Designing a minibinder against a DUF222 protein from Aeromicrobium

The binder in this tutorial covers a helical surface on a DUF222 domain-containing protein from Aeromicrobium. There, a tryptophan, a methionine and a few other nonpolar side chains lie among arginines, asparagines and acidic residues.

The target sequence is: MDEVDERRARNTVRWSSMLVDNLLQLEPGDPDAVHVARDLVSARHEVDELQAAHPSAPWAPTAVGLLSTAAGRAEAILRSRHGLTDADLDRLGLLPLVDAGVPAAGNEA

The starting design, a helical minibinder of 74 residues, is: MSEREREERHRKMAEILLEWAREKLPEELTVEAVREVIEKLRKVGLDIRMEDLGEVFDIADDAREEVRRERRRR

Predicted structure:
């Protein structure tokens, strides 16, 4: 169980790094940018689930931290290179990439 | 999914990914390469989700290593 889930975390981190690099390489306006960003949201959910399942495992917070870094880089690229606004991120389901964006009433309403 | 179905699914993925590796032999798995592989798997009816990515990476890495061994021996 722990070995299988540790490997899942490593593979998810590997995938997240590839996704960030892809976002940086995609041309502004490429519709794939949103698809790539949604994959990163899914990757973040995966490591969060792994941490919840393994609260004492030292590899779990490491994976969560690496995904947090990847999410922050992705957010910056989406805003600066791909021109996405706060409203765009909300509308497209990309708010989970934003560490501080949890308004109580406006979230997915 | 039964154990038999899971084992057959894995075997099918391994066959497809080995064939892909023989054709492409990428130096690294890029997002484009991974998406190409997932699309090929989906065309034969294999549903690939986030939790399946580890299996995809493992099989792809093994396939690429196998092809490299084949080319060094020949």
């Amino acid at each position: 169980m722990d070995e299988v889930d540790e490997r899942r975390a490593r593979n998810t981190v590997r995938w997240s790094s590839m996704l960030v690099d892809n976002l940086l390489q995609l041309e502004p306006g490429d519709p794939d940018a949103v698809h790539v960003a949604r994959d990163l949201v899914s990757a973040r959910h995966e490591v969060d689930e792994l941490q919840a399942a393994h609260p004492s495992a030292p590899w779990a917070p490491t994976a969560v931290g690496l995904l947090s870094t990847a999410a922050g880089r992705a957010e910056a690229i989406l805003r600066s290179r791909h021109g996405l606004t706060d409203a765009d991120l909300d509308r497209l389901g990309l708010l989970p990439l934003v560490d501080a964006g949890v308004p109580a009433a406006g979230n997915e309403a | 999914m039964s154990e038999r179905e899971r084992e057959e699914r894995h075997r099918k993925m391994a066959e497809i990914l080995l064939e892909w590796a023989r054709e492409k032999l990428p130096e690294e798995l890029t997002v484009e390469a991974v998406r190409e592989v997932i699309e090929k798997l989906r065309k034969v009816g294999l549903d690939i989700r986030m939790e399946d990515l580890g299996e995809v990476f493992d099989i792809a890495d093994d396939a690429r290593e196998e092809v490299r061994r084949e080319r060094r021996r020949r």

All structures and effects described here come from computation, and none from experiment. The starting design has no reliably predicted position on the target. Each mutant is made from the best design so far and compared with it, and its substitutions are kept only if it does better.

What happens when R35F replaces an arginine in the binder's second helix with phenylalanine? The substitution is predicted to be damaging. It trades a flexible, charged side chain for a nonpolar ring, but neither design can be placed on the target with confidence, so contacts cannot explain the difference.

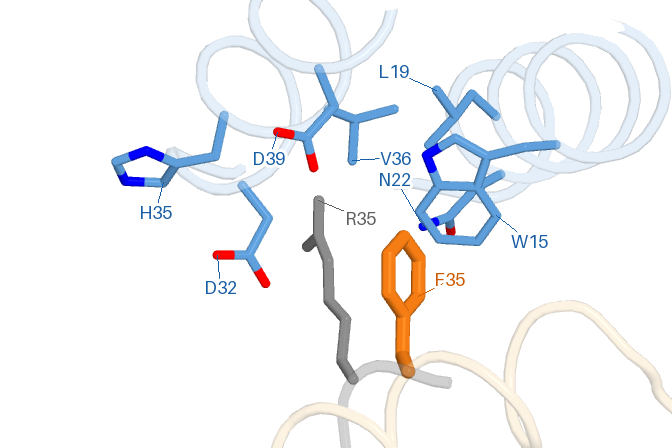
R35F is shown with the old side chain in gray, the new one in orange and target residues, including W15, L19 and D39, in blue. In every panel, a dashed line is a polar contact in that particular model; the text follows the consensus of the predictions, so the two can differ.

How does L53A, in the binder's third helix, fare? It too is predicted to be damaging. Alanine offers much less nonpolar surface than leucine, although with the binder's placement still uncertain, no particular lost contact can be blamed.

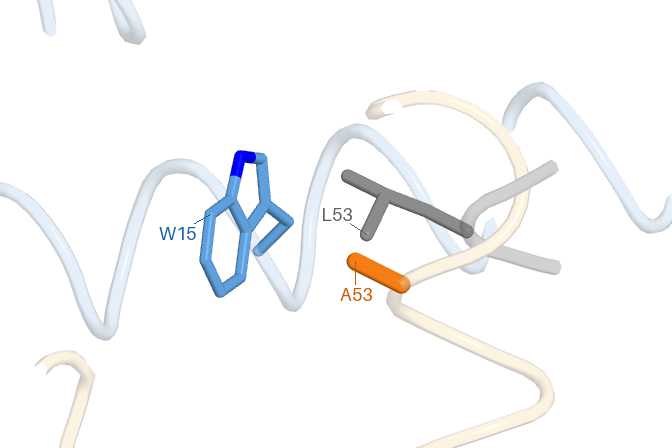
L53A is shown with target W15.

What does tyrosine do in the second helix, as R35Y? This substitution is predicted to be advantageous, and the mutant becomes the best design so far. The binder now takes a definite position, with its Y35 lying against target W15 and D39 and forming a hydrogen bond to D39. Since phenylalanine did not help here, the hydroxyl probably matters, giving the ring a polar anchor on the aspartate.

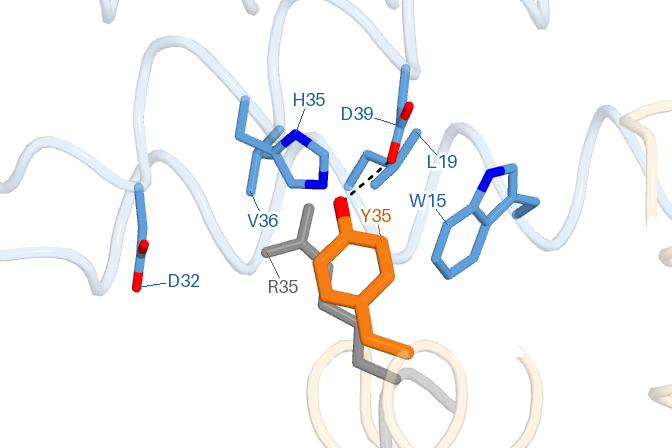
R35Y is shown among target residues including W15, V36 and D39.

Can histidine stand in for phenylalanine in the third helix, through F57H? The change is predicted to be severely damaging. Binder F57 rests against target N11, R14, W15 and M18, whereas the mutant has no dependable placement. A smaller, more polar ring probably suits the tryptophan and methionine poorly.

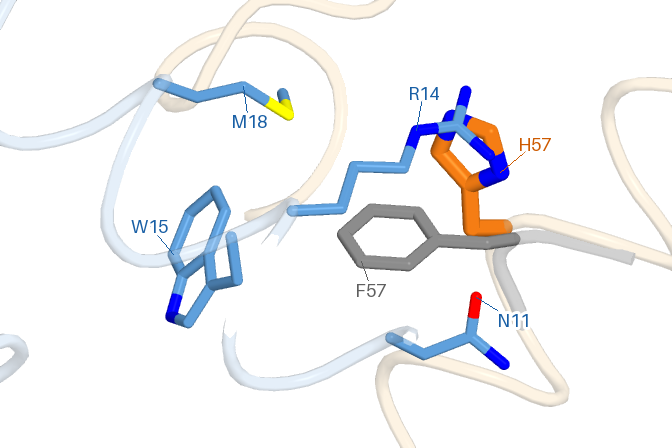
F57H is laid onto the earlier design's pose, with target N11, R14, W15 and M18.

What follows when V31E and Y35R in the second helix join M50Q in the third? Together they are predicted to be severely damaging. Beforehand, binder V31 meets target W15, M18, L19 and N22, and binder M50 meets target W15, S42, A43 and E46. Afterward the arrangement is uncertain. Losing the tyrosine and bringing charge to a nonpolar patch are plausible causes, but the three effects cannot be separated.

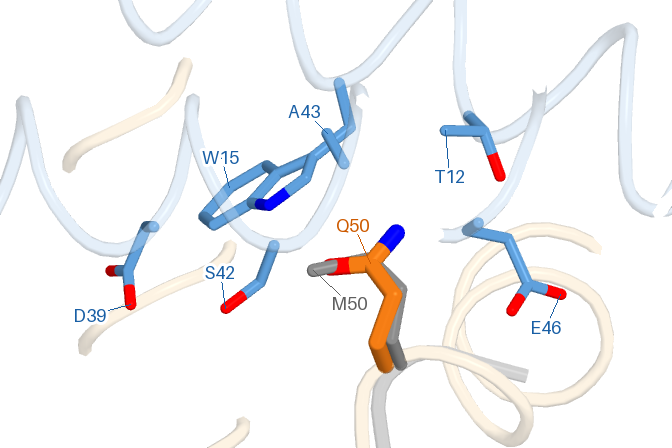
M50Q is shown with target residues including W15, S42, A43 and E46.

How about E32Q in the second helix, paired with M50E? The pair is predicted to be damaging. Binder E32 forms a hydrogen bond to target N22, which glutamine only grazes. Glutamate at binder position 50 stays against target S42 but gives up W15, A43 and E46, perhaps because E46 is also negative. Either substitution could be responsible.

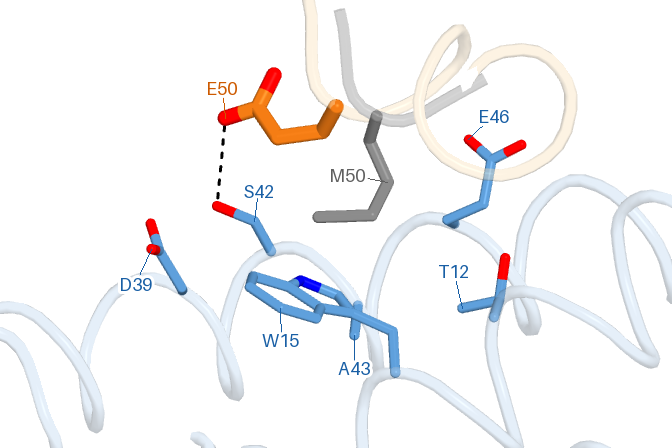
M50E is shown near target W15, S42, A43 and E46.

What if Y35S keeps a hydroxyl but removes the ring? The effect is predicted to be severely damaging. The binder loses the well-defined position in which its tyrosine engages target W15 and D39. Serine is probably too short to cover the one or reach the other, suggesting that the site needs ring and hydroxyl together.

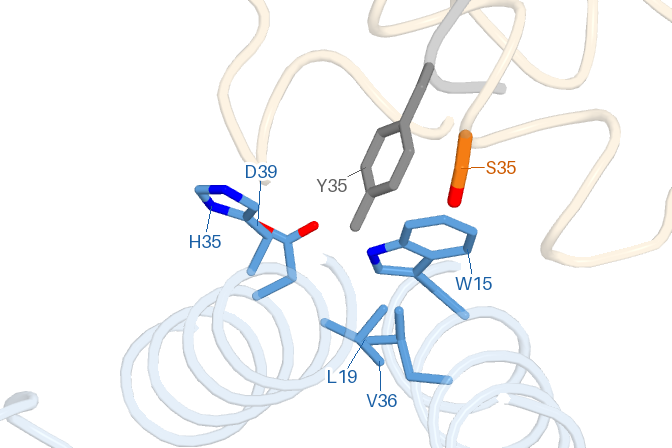
Y35S is shown with target W15, L19, H35, V36 and D39.

What difference does one extra carbon make, in V31I? It is predicted to be damaging. The binder's valine fits against target W15, M18, L19 and N22, but with isoleucine no clear docking emerges. Both side chains are nonpolar and branched, so crowding is a reasonable explanation.

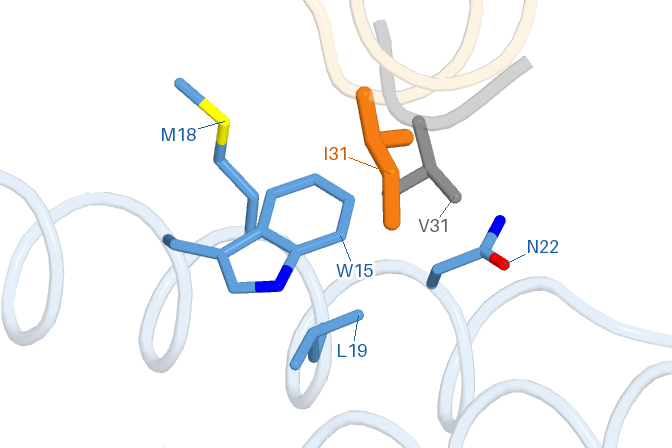
V31I is shown beside target W15, M18, L19 and N22.

How does the third helix take to arginine, with F57R? This mutant's substitution is predicted to be severely damaging. The ring that lay against target N11, R14, W15 and M18 is gone, and the binder's position becomes doubtful. A positive charge seems ill suited to a largely nonpolar site bordered by the target's own R14.

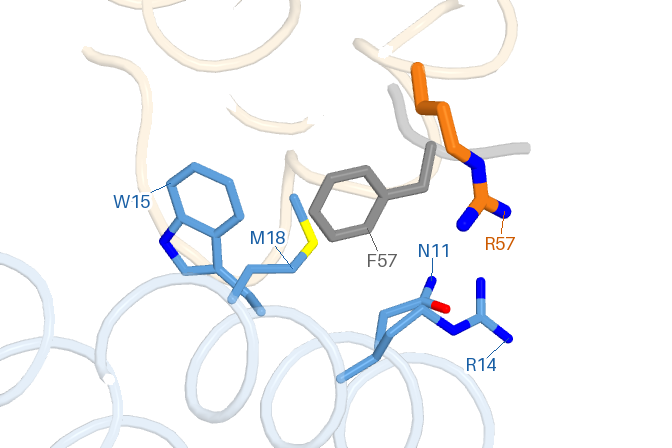
F57R is shown with target N11, R14, W15 and M18.

What comes of making a binder loop more polar with L29Q? The substitution is predicted to be damaging. Leucine and glutamine both merely brush target R14 and M18. Elsewhere, backbone hydrogen bonds appear between binder E51 and target R8 and between binder G54 and target N11, while binder E32 loses its bond to target N22. These mixed changes do not readily explain the result.

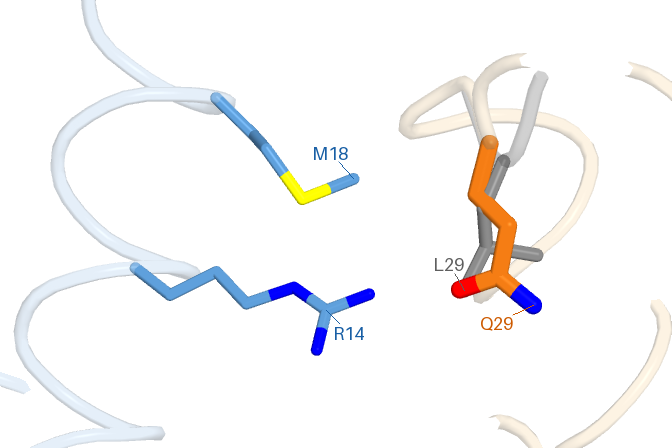
L29Q is shown near target R14 and M18.

Does a ring in the third helix, from L53F, change anything? It is predicted to be tolerated, with no clear gain, so leucine stays. Either side chain leans on target W15. Binder E32 loses its hydrogen bond to target N22, and binder F57 its contact with target M18, at no evident net cost.

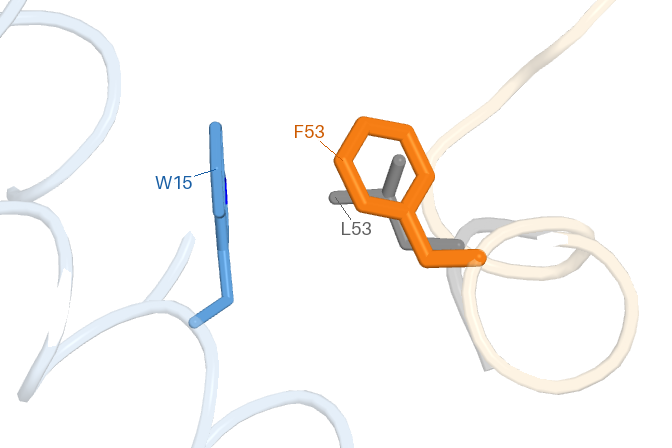
L53F is shown beside target W15.

What do L29I, Y35I and the third-helix substitution E51D do together? They are predicted to be severely damaging. The binder can no longer be placed reliably, leaving no support for its earlier hydrogen bond from Y35 to target D39 or salt bridge from E51 to target R8. Tyrosine's removal is a natural suspect, though this mutant does not isolate it.

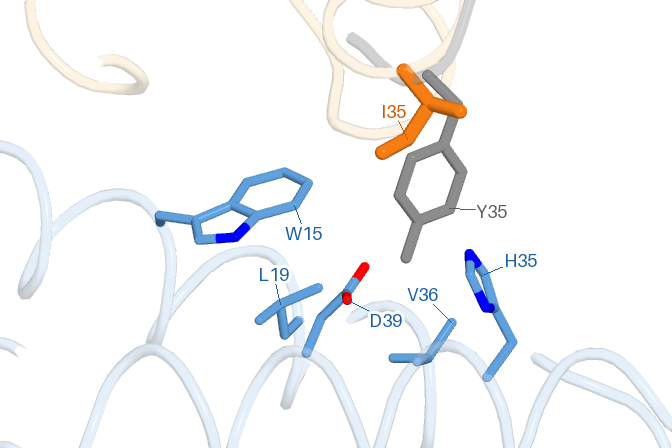
Y35I is laid onto the earlier design's pose, with target residues including W15 and D39.

And the chemically conservative trio L29I, V31I and Y35F? This set is also predicted to be severely damaging, and the docking is again unresolved. Phenylalanine lacks the hydroxyl that bonds to target D39, and V31I was unfavorable alone, so several small changes may be adding up.

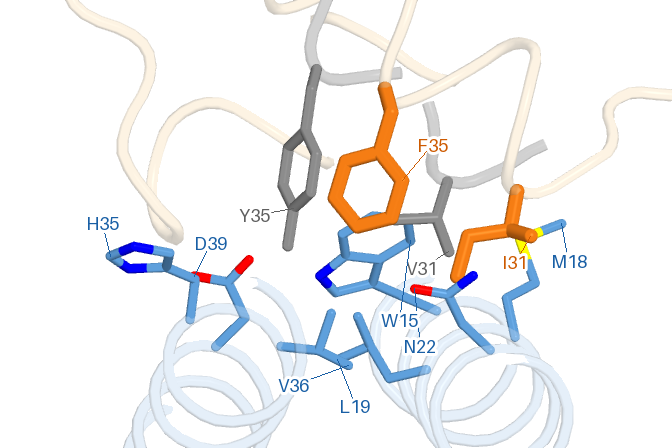
V31I and Y35F are shown with target residues including W15, M18, N22 and D39.

What happens when V31A shortens the valine in the second helix? The substitution is predicted to be strongly advantageous, and it is carried forward. Alanine keeps contact with target W15, M18 and N22 while letting go of L19. Binder L29 now settles against target M18, although binder E32 loses its hydrogen bond to target N22. Taken with the isoleucine result, this suggests that a small side chain lets the helix and loop sit more snugly.

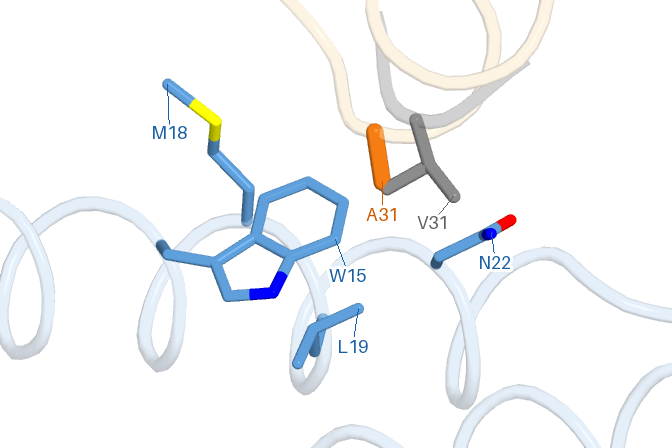
V31A is shown with target W15, M18, L19 and N22.

How do M50Q, L53I and G54S, all in the third helix, work out? The combination is predicted to be advantageous and gives a new best design so far. Binder Q50 keeps methionine's contacts with target S42, A43 and E46 but leaves W15, which binder I53 still covers. Where glycine hardly reached target N11, binder S54 lies against R8 and N11, with hydrogen bonding to N11 that also involves the backbone. Binder D58 gains a hydrogen bond to the same asparagine, while binder L29 eases away from target M18. The polar network may explain the gain, but no single substitution can claim it.

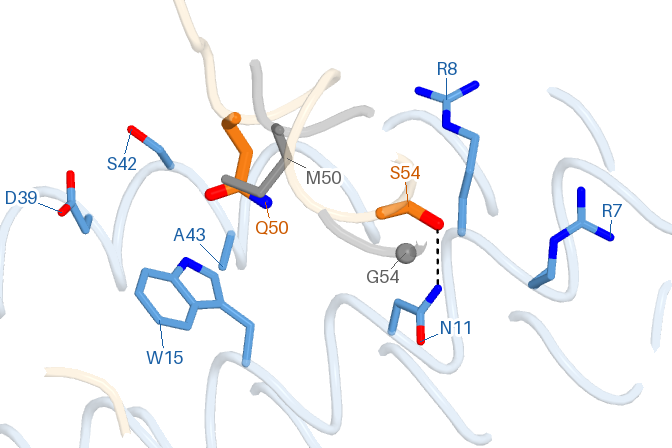
M50Q and G54S are shown with target residues including R8, N11, W15 and S42.

What is the effect of L25Q, in a loop, together with F57L? The two are predicted to be advantageous, and both are kept. Binder position 25 has no lasting contact with the target in either form. Binder L57 retains target N11 and M18 while releasing R14 and W15, and binder D58 comes to rest against target R7. Unlike histidine or arginine, leucine keeps the site nonpolar and may fit it more easily than phenylalanine, though L25Q could contribute indirectly.

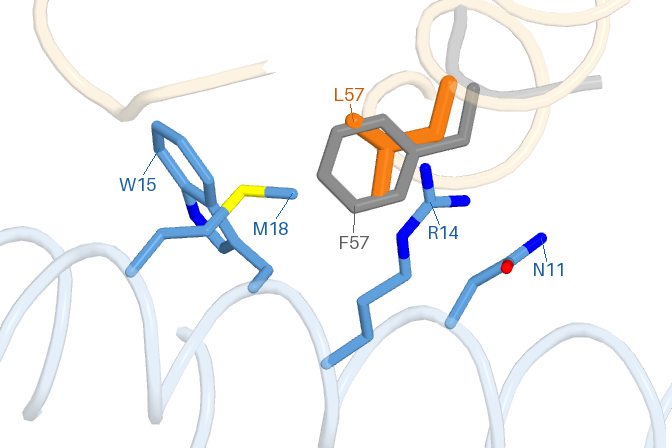
F57L is shown among target N11, R14, W15 and M18.

What does L29I do on its own? It is predicted to be severely damaging. In the best design so far, binder L29 again lies against target M18, whereas isoleucine makes no consistent contact. Binder Y35 also loses its packing against target D39, and binder Q50 its hydrogen bond to target E46. Branching closer to the backbone may reshape the loop and shift the wider interface.

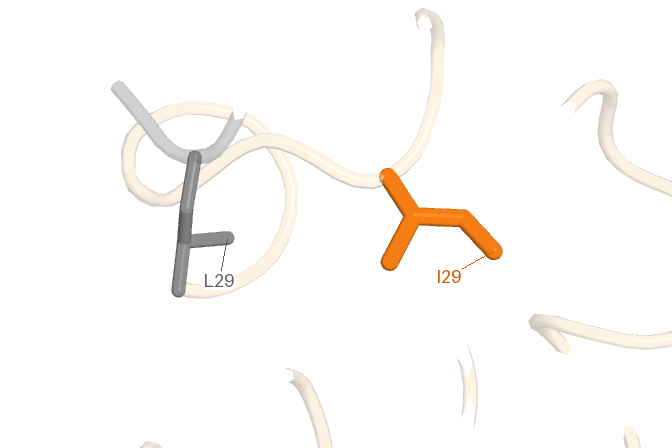
L29I is shown with the old binder laid onto the new pose and no target residue close enough to be drawn.

How does the charge reversal E51R fare alongside R73L, near the end of the third helix? The pair is predicted to be tolerated, leaving the design about level, and is not kept. Binder E51 only skims target R8 and E46 at this stage, which may explain why little is lost, even though arginine puts a like charge near R8. Binder position 73 has no steady contact with the target either way.

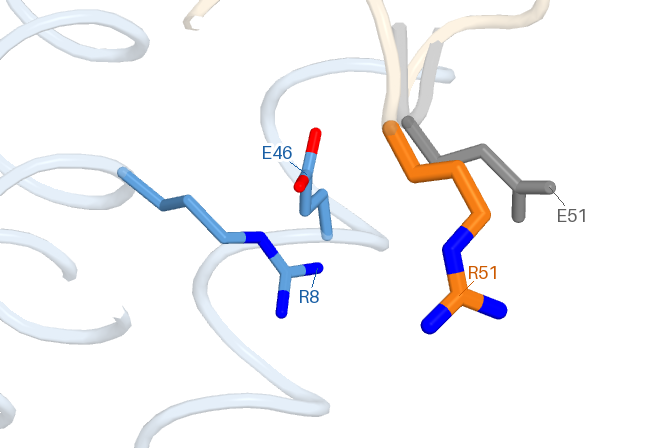
E51R is shown with target R8 and E46.

The best design overall carries L25Q, V31A, R35Y, M50Q, L53I, G54S and F57L. It is predicted to be far better than the start, and its interface is modelled with confidence.

Its sequence is: MSEREREERHRKMAEILLEWAREKQPEELTAEAVYEVIEKLRKVGLDIRQEDISEVLDIADDAREEVRRERRRR

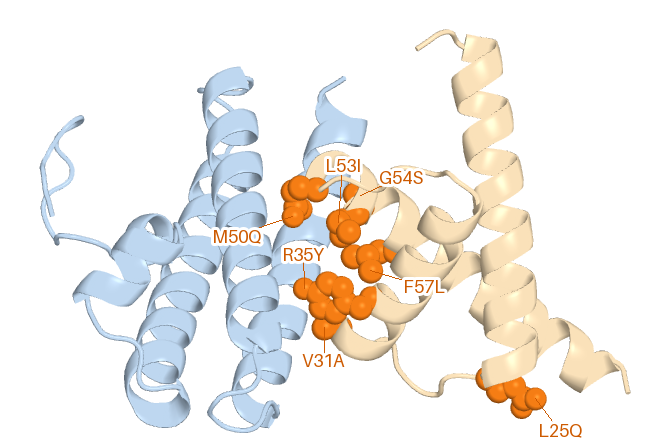
The whole final complex is shown with the target in pale blue, the binder in pale orange and the side chains that differ from the start as orange spheres.

The predictions favor a binder that surrounds target W15 and M18 with closely fitted, mostly nonpolar side chains. Binder position 35 calls for tyrosine, whose ring meets target W15, L19, H35 and V36 while it forms a hydrogen bond to D39. Position 31 does best with a small alanine, and loop position 29 with leucine. Binder V34 and I53 add cover for target W15, and a nonpolar residue at binder position 57, leucine in the best design, meets target M18.

Around that core, the favored design uses polar partners: binder Q50 for target E46, binder S54 and D58 for target N11, and salt bridges from binder D58 to target R7 and binder D61 to target R14. Binder R64 remains near the like charge of target R14, with untested effect. On the binder, the predictions argue against replacing the tyrosine at 35, adding bulk at 31, putting histidine or arginine at 57, or exchanging the leucine at 29 for glutamine or even isoleucine.